# Mutational analysis of a minibinder against quinol monooxygenase YgiN

The target is the bacterial quinol monooxygenase YgiN.

Target sequence: MKFIKSAFTILALIFLTYSCGVQNKMKTTTPRDEMLIRISEIKIEEQYLEEYIKILKYEAEASVRLEPGVISIYPMFQKENPTEIRILEIYADNEAYKAHLETPHFKEYKSSTLNMVESLKLIDMEAIDGETMSKIFKKLE

Starting binder sequence: NAGLTRRERLEAYARILEKAADKREYGPEERKIAQYLVRVMNSPDASEADRELAREIREELMKAYAY

The predicted pose of the binder on its target:
């Protein structure tokens, strides 16, 4: 059971089996082929919204600055329903995502905000055109 | 209340949280469980084994629901 593993579970063994199962084929060589893309839908209790946004802003900025494998943490809210948060998350690969979860800034975000969240849904996404996305953000420079 | 020990209740709640994580969803029921985990972690009446189990379940929950 994933949630009751640390008493008897050896994570190193699990990682070793997954690593051994990876076949090394010649890469077609775009890092974008391995990206993890997610939309997070988060509902925040109204009483916490201002504090939550401050914490999220700090964590998103720290993630992008400190983690080369975090391509995007782009937080937004619905204009008519500001407690409805949306985050466009883009990670370079699965290893980058796993590393993100272990950072002090993510752990602090999560421990500080867990009690503020009414509901959460994580929606895995696929890019329609991964090559164009970097060009879009360059227009902001 | 159904005659479950605290440990049996923690294990049942961990299974519920695992199913929710597999669906990529967290809602009112999972939130109540998360609040229960905090209460166990801070309970002077809980054994250290139960407090540690609650802490471990909560740590996994925090990783399962990034953001």

However plausible they appear, all structures and binding effects described here are computed predictions, not measurements.

## 1. G27V and Y65D

The G27V/Y65D mutant has greatly weakened predicted binding relative to the starting design, the initial reference. Binder Y65 originally rests against target L120 and hydrogen-bonds through its backbone to K110, while binder G27 grazes target E118 and S119. The mutant cannot be placed reliably. A charge beside the leucine or a branched residue in the glycine's loop could be responsible. Neither mutation is kept.

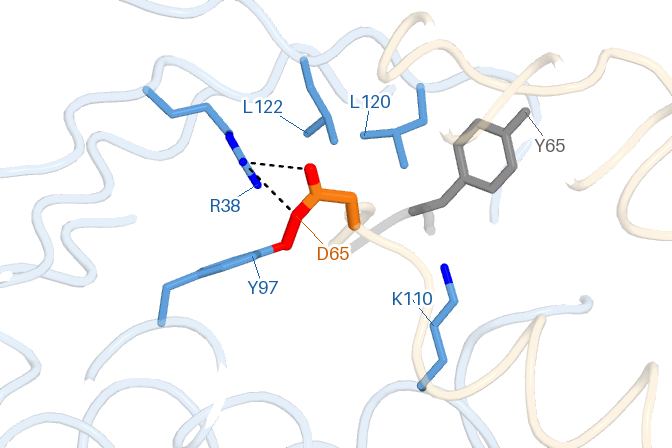
Binder Y65D near target K110 and L120, with the old side chain in gray, the new one in orange and target residues in blue. Only one of the repeated predictions is pictured each time, with dashes for its possible hydrogen bonds; the discussion ignores those that don't recur across predictions.

## 2. R24G and E60D

R24G and E60D yield a binder predicted to be roughly equivalent to the reference, which stays in place. Glycine gives up the arginine's packing against target L122 and salt bridge to D124, but preserves the backbone hydrogen bond to L122. Removing a positive charge near target R38 may offset those losses. Binder D60 contacts target F3, as the glutamate does.

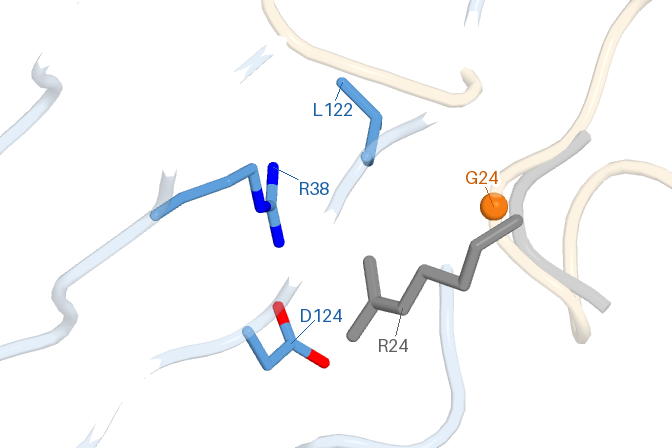
Binder R24G beside target R38, L122 and D124.

## 3. R24E and K63F

For predicted binding, R24E with K63F is very harmful, and the pair is dropped. In the reference, binder R24 and K63 form salt bridges with target D124 and E102, respectively. Neither replacement can supply the positive partner, and glutamate might repel D124, although no dependable model of the mutant complex confirms this.

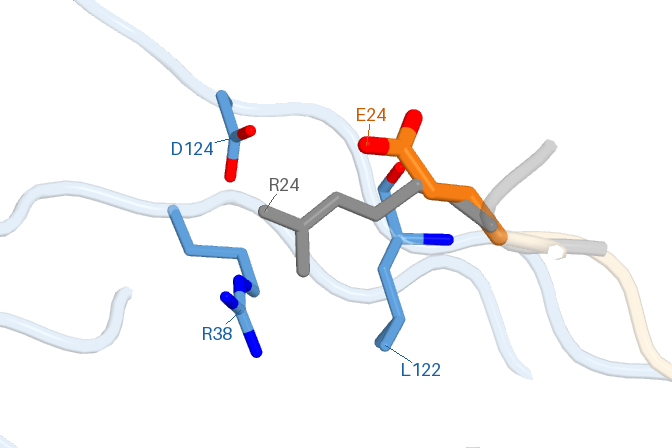
Binder R24E with target R38, L122 and D124.

## 4. A21D and Y67N

Compared with the reference, A21D/Y67N is predicted to bind worse and is not retained. The binder's terminal Y67 fills a target pocket that includes I73, I87, F106 and Y109, hydrogen-bonding to E59 and H100. Asparagine instead bonds to target Y109 and K110 and touches L120, probably being too small to replace the ring. In binder helix 1, A21D also forfeits contact with target F3.

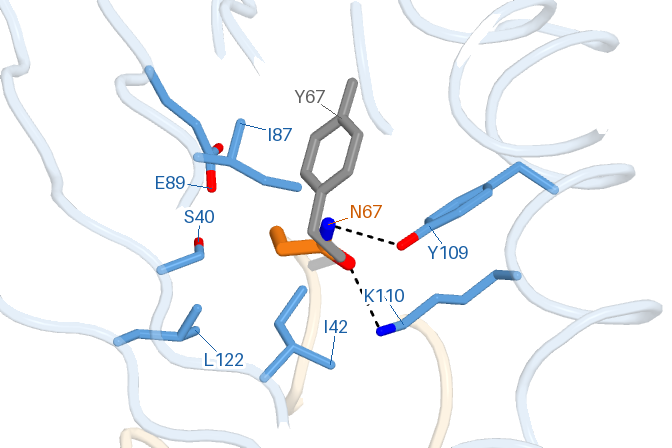
Binder Y67N among target I87, E89, Y109 and K110.

## 5. R24M and E25K

The computed verdict on R24M/E25K is detrimental, so the reference stands. Methionine keeps the backbone bond to target L122 and lies against R38 and D124. At binder position 25, lysine removes the salt bridge to target K121 and brings like charges together, a plausible cost. The binder also shifts, and its Y67 loses the hydrogen bond to target H100.

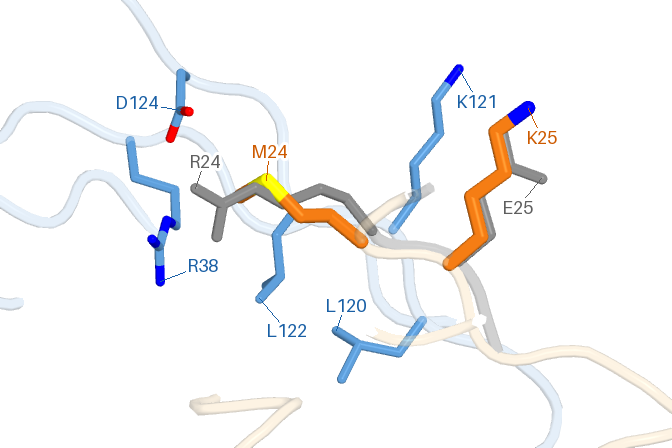
Binder R24M and E25K alongside target R38, K121, L122 and D124.

## 6. R31V and E56V

The R31V/E56V mutant is expected to bind much as the reference does and is not adopted. Binder V31, in helix 2, trades a salt bridge to target E45 and hydrogen bonds to the N115 and V117 backbones for packing against V117. Binder V56 loses the bond to target S6. New contacts from binder Q35 and V38 to target L114 may compensate.

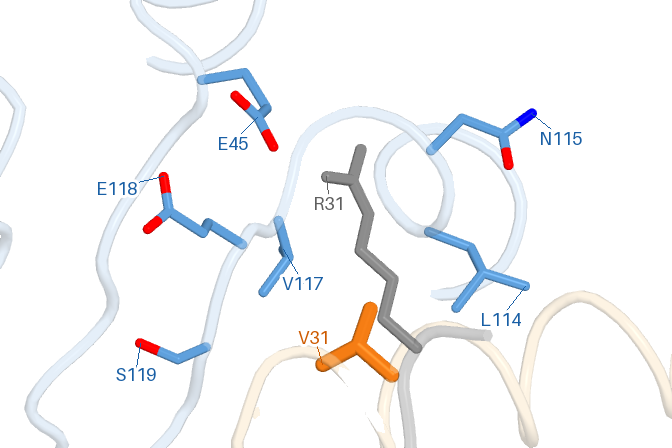
Binder R31V near target E45, N115 and V117.

## 7. L17I and E18I

With L17I and E18I, predicted binding is weakened, and both are discarded. The original helix 1 residues lie against target F3, and binder E18 also hydrogen-bonds to the backbone of target K2. The mutant's placement is uncertain. Isoleucine cannot make that side-chain bond, and adjacent β-branched residues may destabilize the helix.

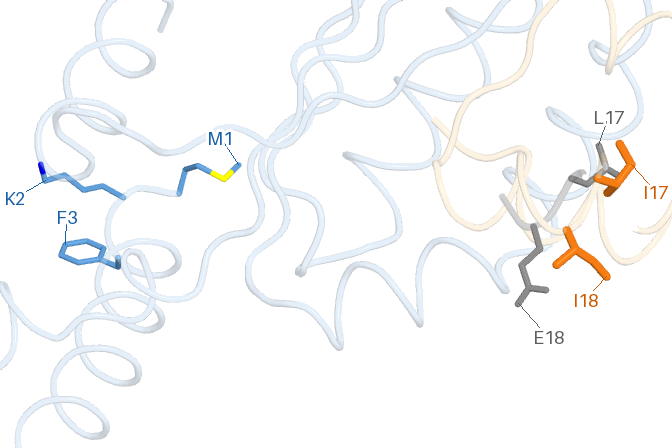
Binder L17I and E18I with target M1, K2 and F3.

## 8. L53Q and L61A

Applied to the reference, L53Q and L61A yield a far looser predicted binder, which is set aside. Both leucines belong to binder helix 3, where L53 meets target I4 and L61 only brushes target F3. No convincing bound arrangement emerges. Such modest contacts hardly explain the loss, so the leucines may also support the binder's fold.

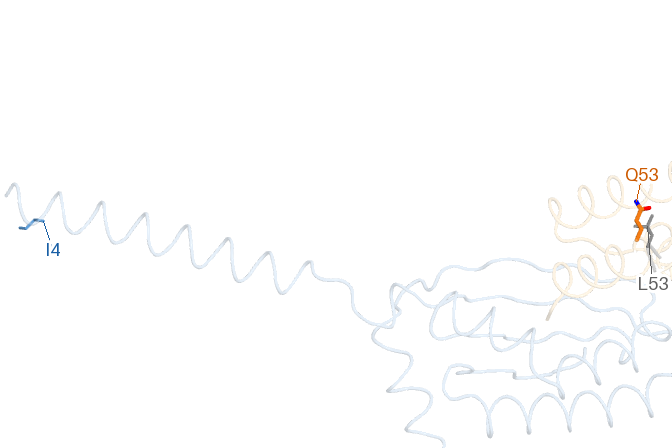
Binder L53Q next to target I4.

## 9. R31K and Y67H

For modelled binding, R31K with Y67H is beneficial, and this mutant becomes the reference. Lysine preserves the salt bridge to target E45 and the bonds to the N115 and V117 backbones. Histidine gives up the tyrosine's contacts with target L56, H100 and F106, but hydrogen-bonds to E89 as well as E59 while still touching I73, I87 and Y109. A ring bearing polar nitrogens may suit this partly acidic pocket, although the effects of the two mutations cannot be separated.

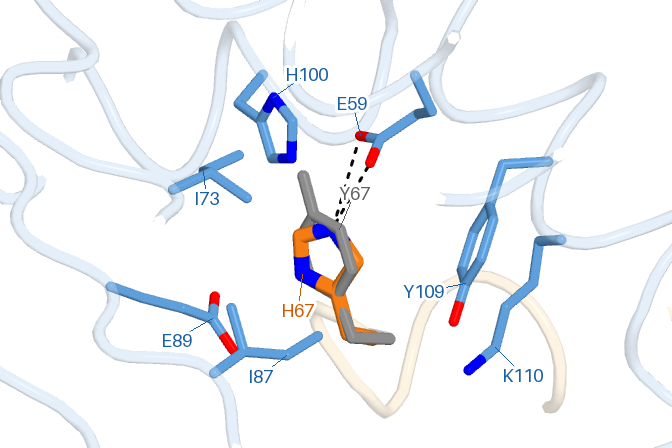
Binder Y67H among target E59, E89, H100 and Y109.

## 10. G27T and M62N

Set against the new reference, G27T/M62N is judged far worse in predicted binding and is rejected. Binder M62 extends from helix 3 onto target K110 and S111, and the shorter, polar asparagine may not reproduce that packing. Threonine, like valine earlier, could restrict the loop at binder G27. Without a reliable mutant complex, both explanations remain tentative.

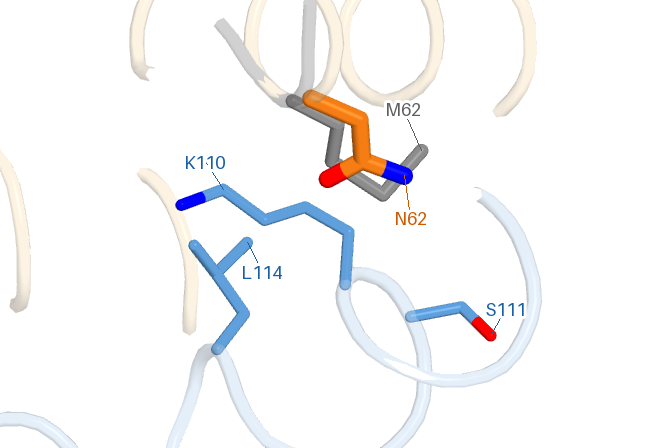
Binder M62N beside target K110, S111 and L114.

## 11. K31S and A66N

The prediction for K31S/A66N is strongly detrimental, and neither mutation is carried forward. Serine cannot replace the salt bridge from binder K31 to target E45, yet the mutant containing R31V tolerates that loss. Suspicion therefore leans toward binder position 66, where a larger, polar residue replaces an alanine lying against target Y97. The bound geometry is too uncertain to settle this.

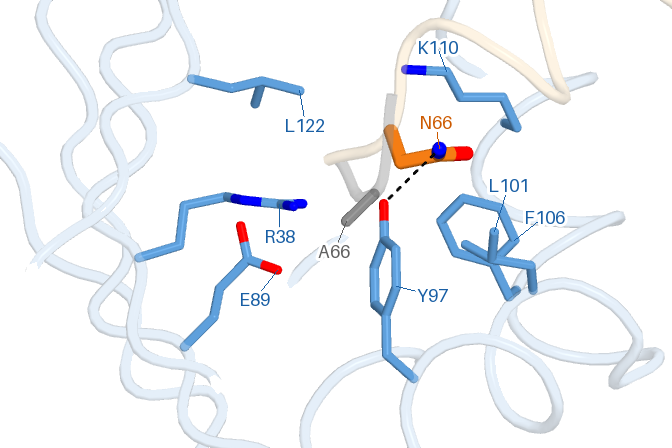
Binder A66N near target Y97, L101 and F106.

## 12. L61Y and Y65W

The L61Y/Y65W mutant is expected to bind less avidly than the reference, which is retained. Binder W65 touches target L120 and L122 just as the tyrosine does, and binder Y61 merely skims target L114, so local contacts explain little. Farther away, binder A14, R15 and L17 lose their packing against the target's N-terminal residues, perhaps because the larger rings disturb the helix arrangement.

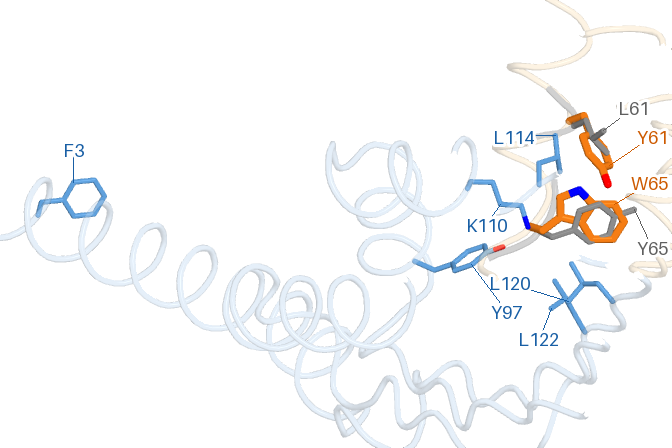
Binder L61Y and Y65W with target F3, L114, L120 and L122.

## 13. L61W and M62W

For L61W/M62W, computed binding is sharply weakened, leaving the reference unchanged. Binder L61 has only glancing contact with target F3 and L114, whereas binder M62 sits against target K110 and S111. Neighbouring tryptophans may overcrowd this end of helix 3, though the mutant gives no trustworthy complex to inspect.

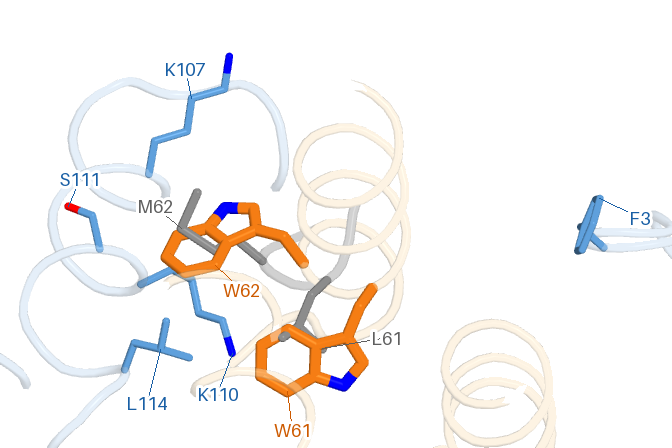
Binder L61W and M62W near target F3, K110, S111 and L114.

## 14. R24G and Y65F

R24G and Y65F yield a much tighter predicted binder, which becomes the reference. Glycine again keeps the backbone bond to target L122 while removing the charge near R38 and the salt bridge to D124. Phenylalanine stays against target L120, loses L122, and bonds through its backbone to K110. Nearby, binder K63 gains contact with target L101, binder A66 with target F106, and binder H67 hydrogen-bonds to target H100.

Removing the hydroxyl may let the binder's tail seat more closely. The neutral result for R24G/E60D hints that Y65F matters, but it is not tested alone.

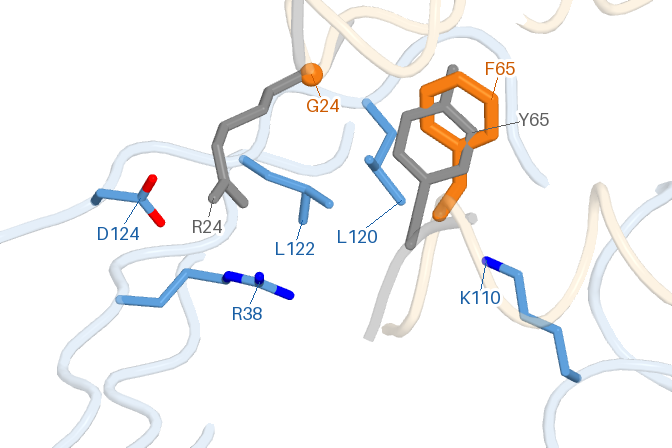
Binder R24G and Y65F with target R38, K110, L120, L122 and D124.

## 15. R15E and H67Y

For predicted binding, R15E with H67Y is essentially inconsequential, and the reference keeps R15 and H67. Binder position 15 has no stable target contact with either charge. The restored tyrosine hydrogen-bonds to target E59 and H100, exchanging the bond to E89 for packing against L56. Either polar ring apparently suits the pocket, which cautions against crediting histidine alone for mutant 9.

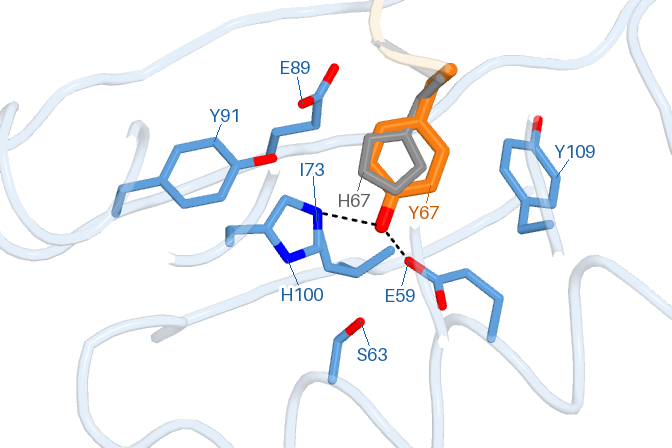
Binder H67Y among target E59, E89, H100 and Y109.

## 16. R15E and E60D

Compared with the reference, R15E/E60D is judged about equivalent in modelled binding and is not taken up. Binder E15 remains unengaged. Binder D60 touches target I4 and bonds to the K5 backbone, whereas the glutamate has no persistent partner here. Additional contacts with the target's N-terminal segment thus seem to offer little.

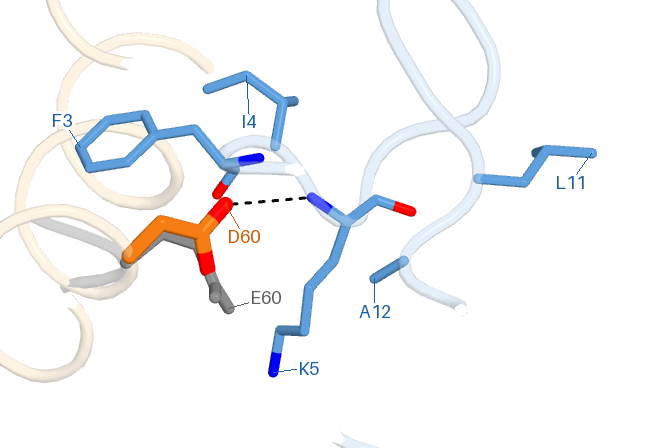
Binder E60D beside target F3, I4 and K5.

## 17. G24R and K31R

The computed verdict on G24R/K31R is neutral, so the reference holds. Binder R24 recovers its packing against target L122 and salt bridge to D124, along with its proximity to the like-charged R38. Binder R31 makes the same polar contacts as lysine. Both positions appear to accept either residue, unless opposing effects cancel.

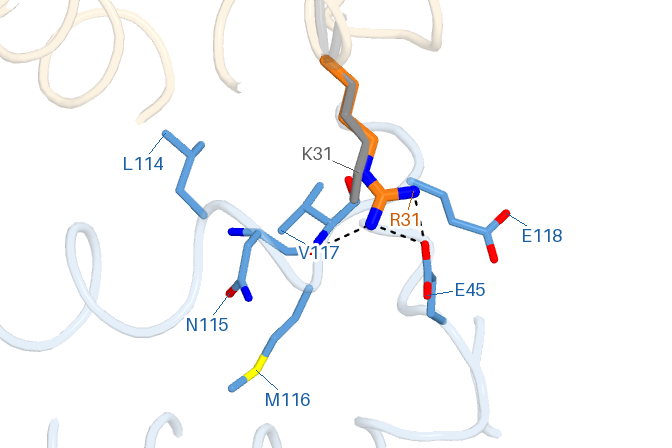
Binder K31R near target E45, N115 and V117.

## 18. E11K and G27A

The E11K/G27A mutant is predicted to bind less avidly than the reference and is dropped. Binder K11 still meets target I4, and binder A27 remains at the fringe of target E118 and S119, so these contacts do not explain the decline. Binder H67 does lose its bond to target H100. Every mutant replacing G27 fares worse, consistent with a loop that needs glycine, although each carries another mutation.

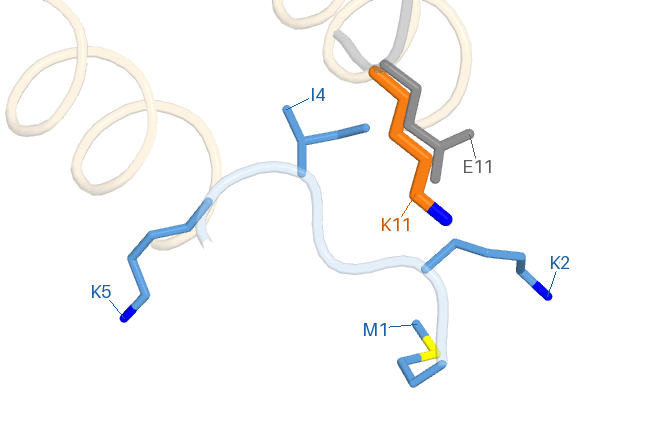
Binder E11K with target M1, K2, I4 and K5.

## 19. E56F and A66F

With E56F and A66F, predicted binding is greatly weakened, and neither is kept. Binder E56 has no lasting target contact in the reference, while binder A66 nestles against target Y97 and F106. The mutant has no well-defined binding mode. As with asparagine at position 66, phenylalanine may exceed the space available.

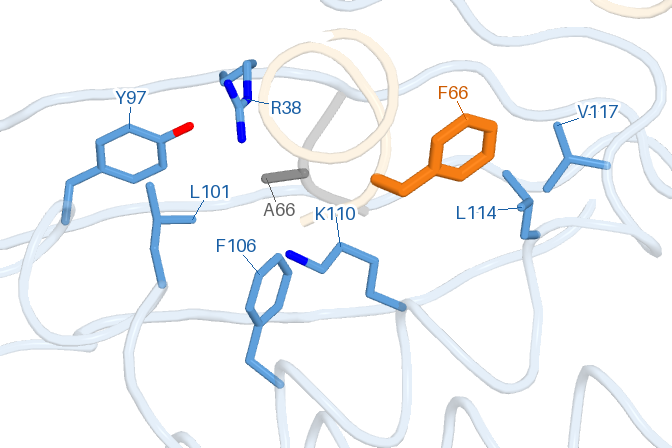
Binder A66F among target Y97, L101, F106 and K110.

## Final design and predicted preferences

The best design is mutant 14, which carries R24G, R31K, Y65F and Y67H. It is predicted to bind far better than the starting design, with a confidently modelled interface.

Final binder sequence: NAGLTRRERLEAYARILEKAADKGEYGPEEKKIAQYLVRVMNSPDASEADRELAREIREELMKAFAH

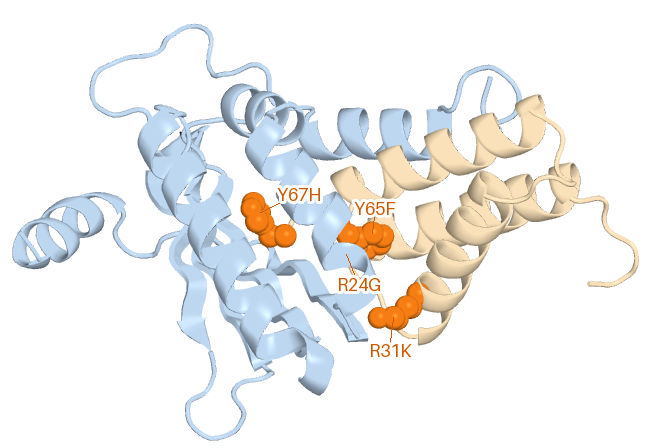
The whole final complex, with the target in pale blue, the binder in pale orange and side chains that differ from the start as orange spheres.

Because all mutations come in pairs, preferences at individual positions are inferred. The predictions favor a closely fitted binder tail ending in histidine or tyrosine at position 67, which combines packing against target I73, I87 and Y109 with hydrogen bonds to E59 and H100. Leading into it, they favor a small alanine at 66 against target Y97 and F106, phenylalanine at 65 against target L120, lysine at 63 opposite target E102, and methionine at 62 against target K110 and S111.

The other main anchor is the binder loop at positions 24–27. Position 24 accepts glycine or arginine and pairs through its backbone with target L122, while binder Y26 pairs with target L120 and covers L114 and V117. The predictions favor glutamate at 25, facing target K121, and glycine at 27. Lysine or arginine at binder position 31 reaches target E45, although that salt bridge appears replaceable.

The predictions disfavor mutants that enlarge binder G27 or A66, put short polar residues at 62, 65 or 67, add bulky rings at 61 and 62, remove the complementary charges at 25 and 63, or replace the helical leucines at 17, 53 and 61.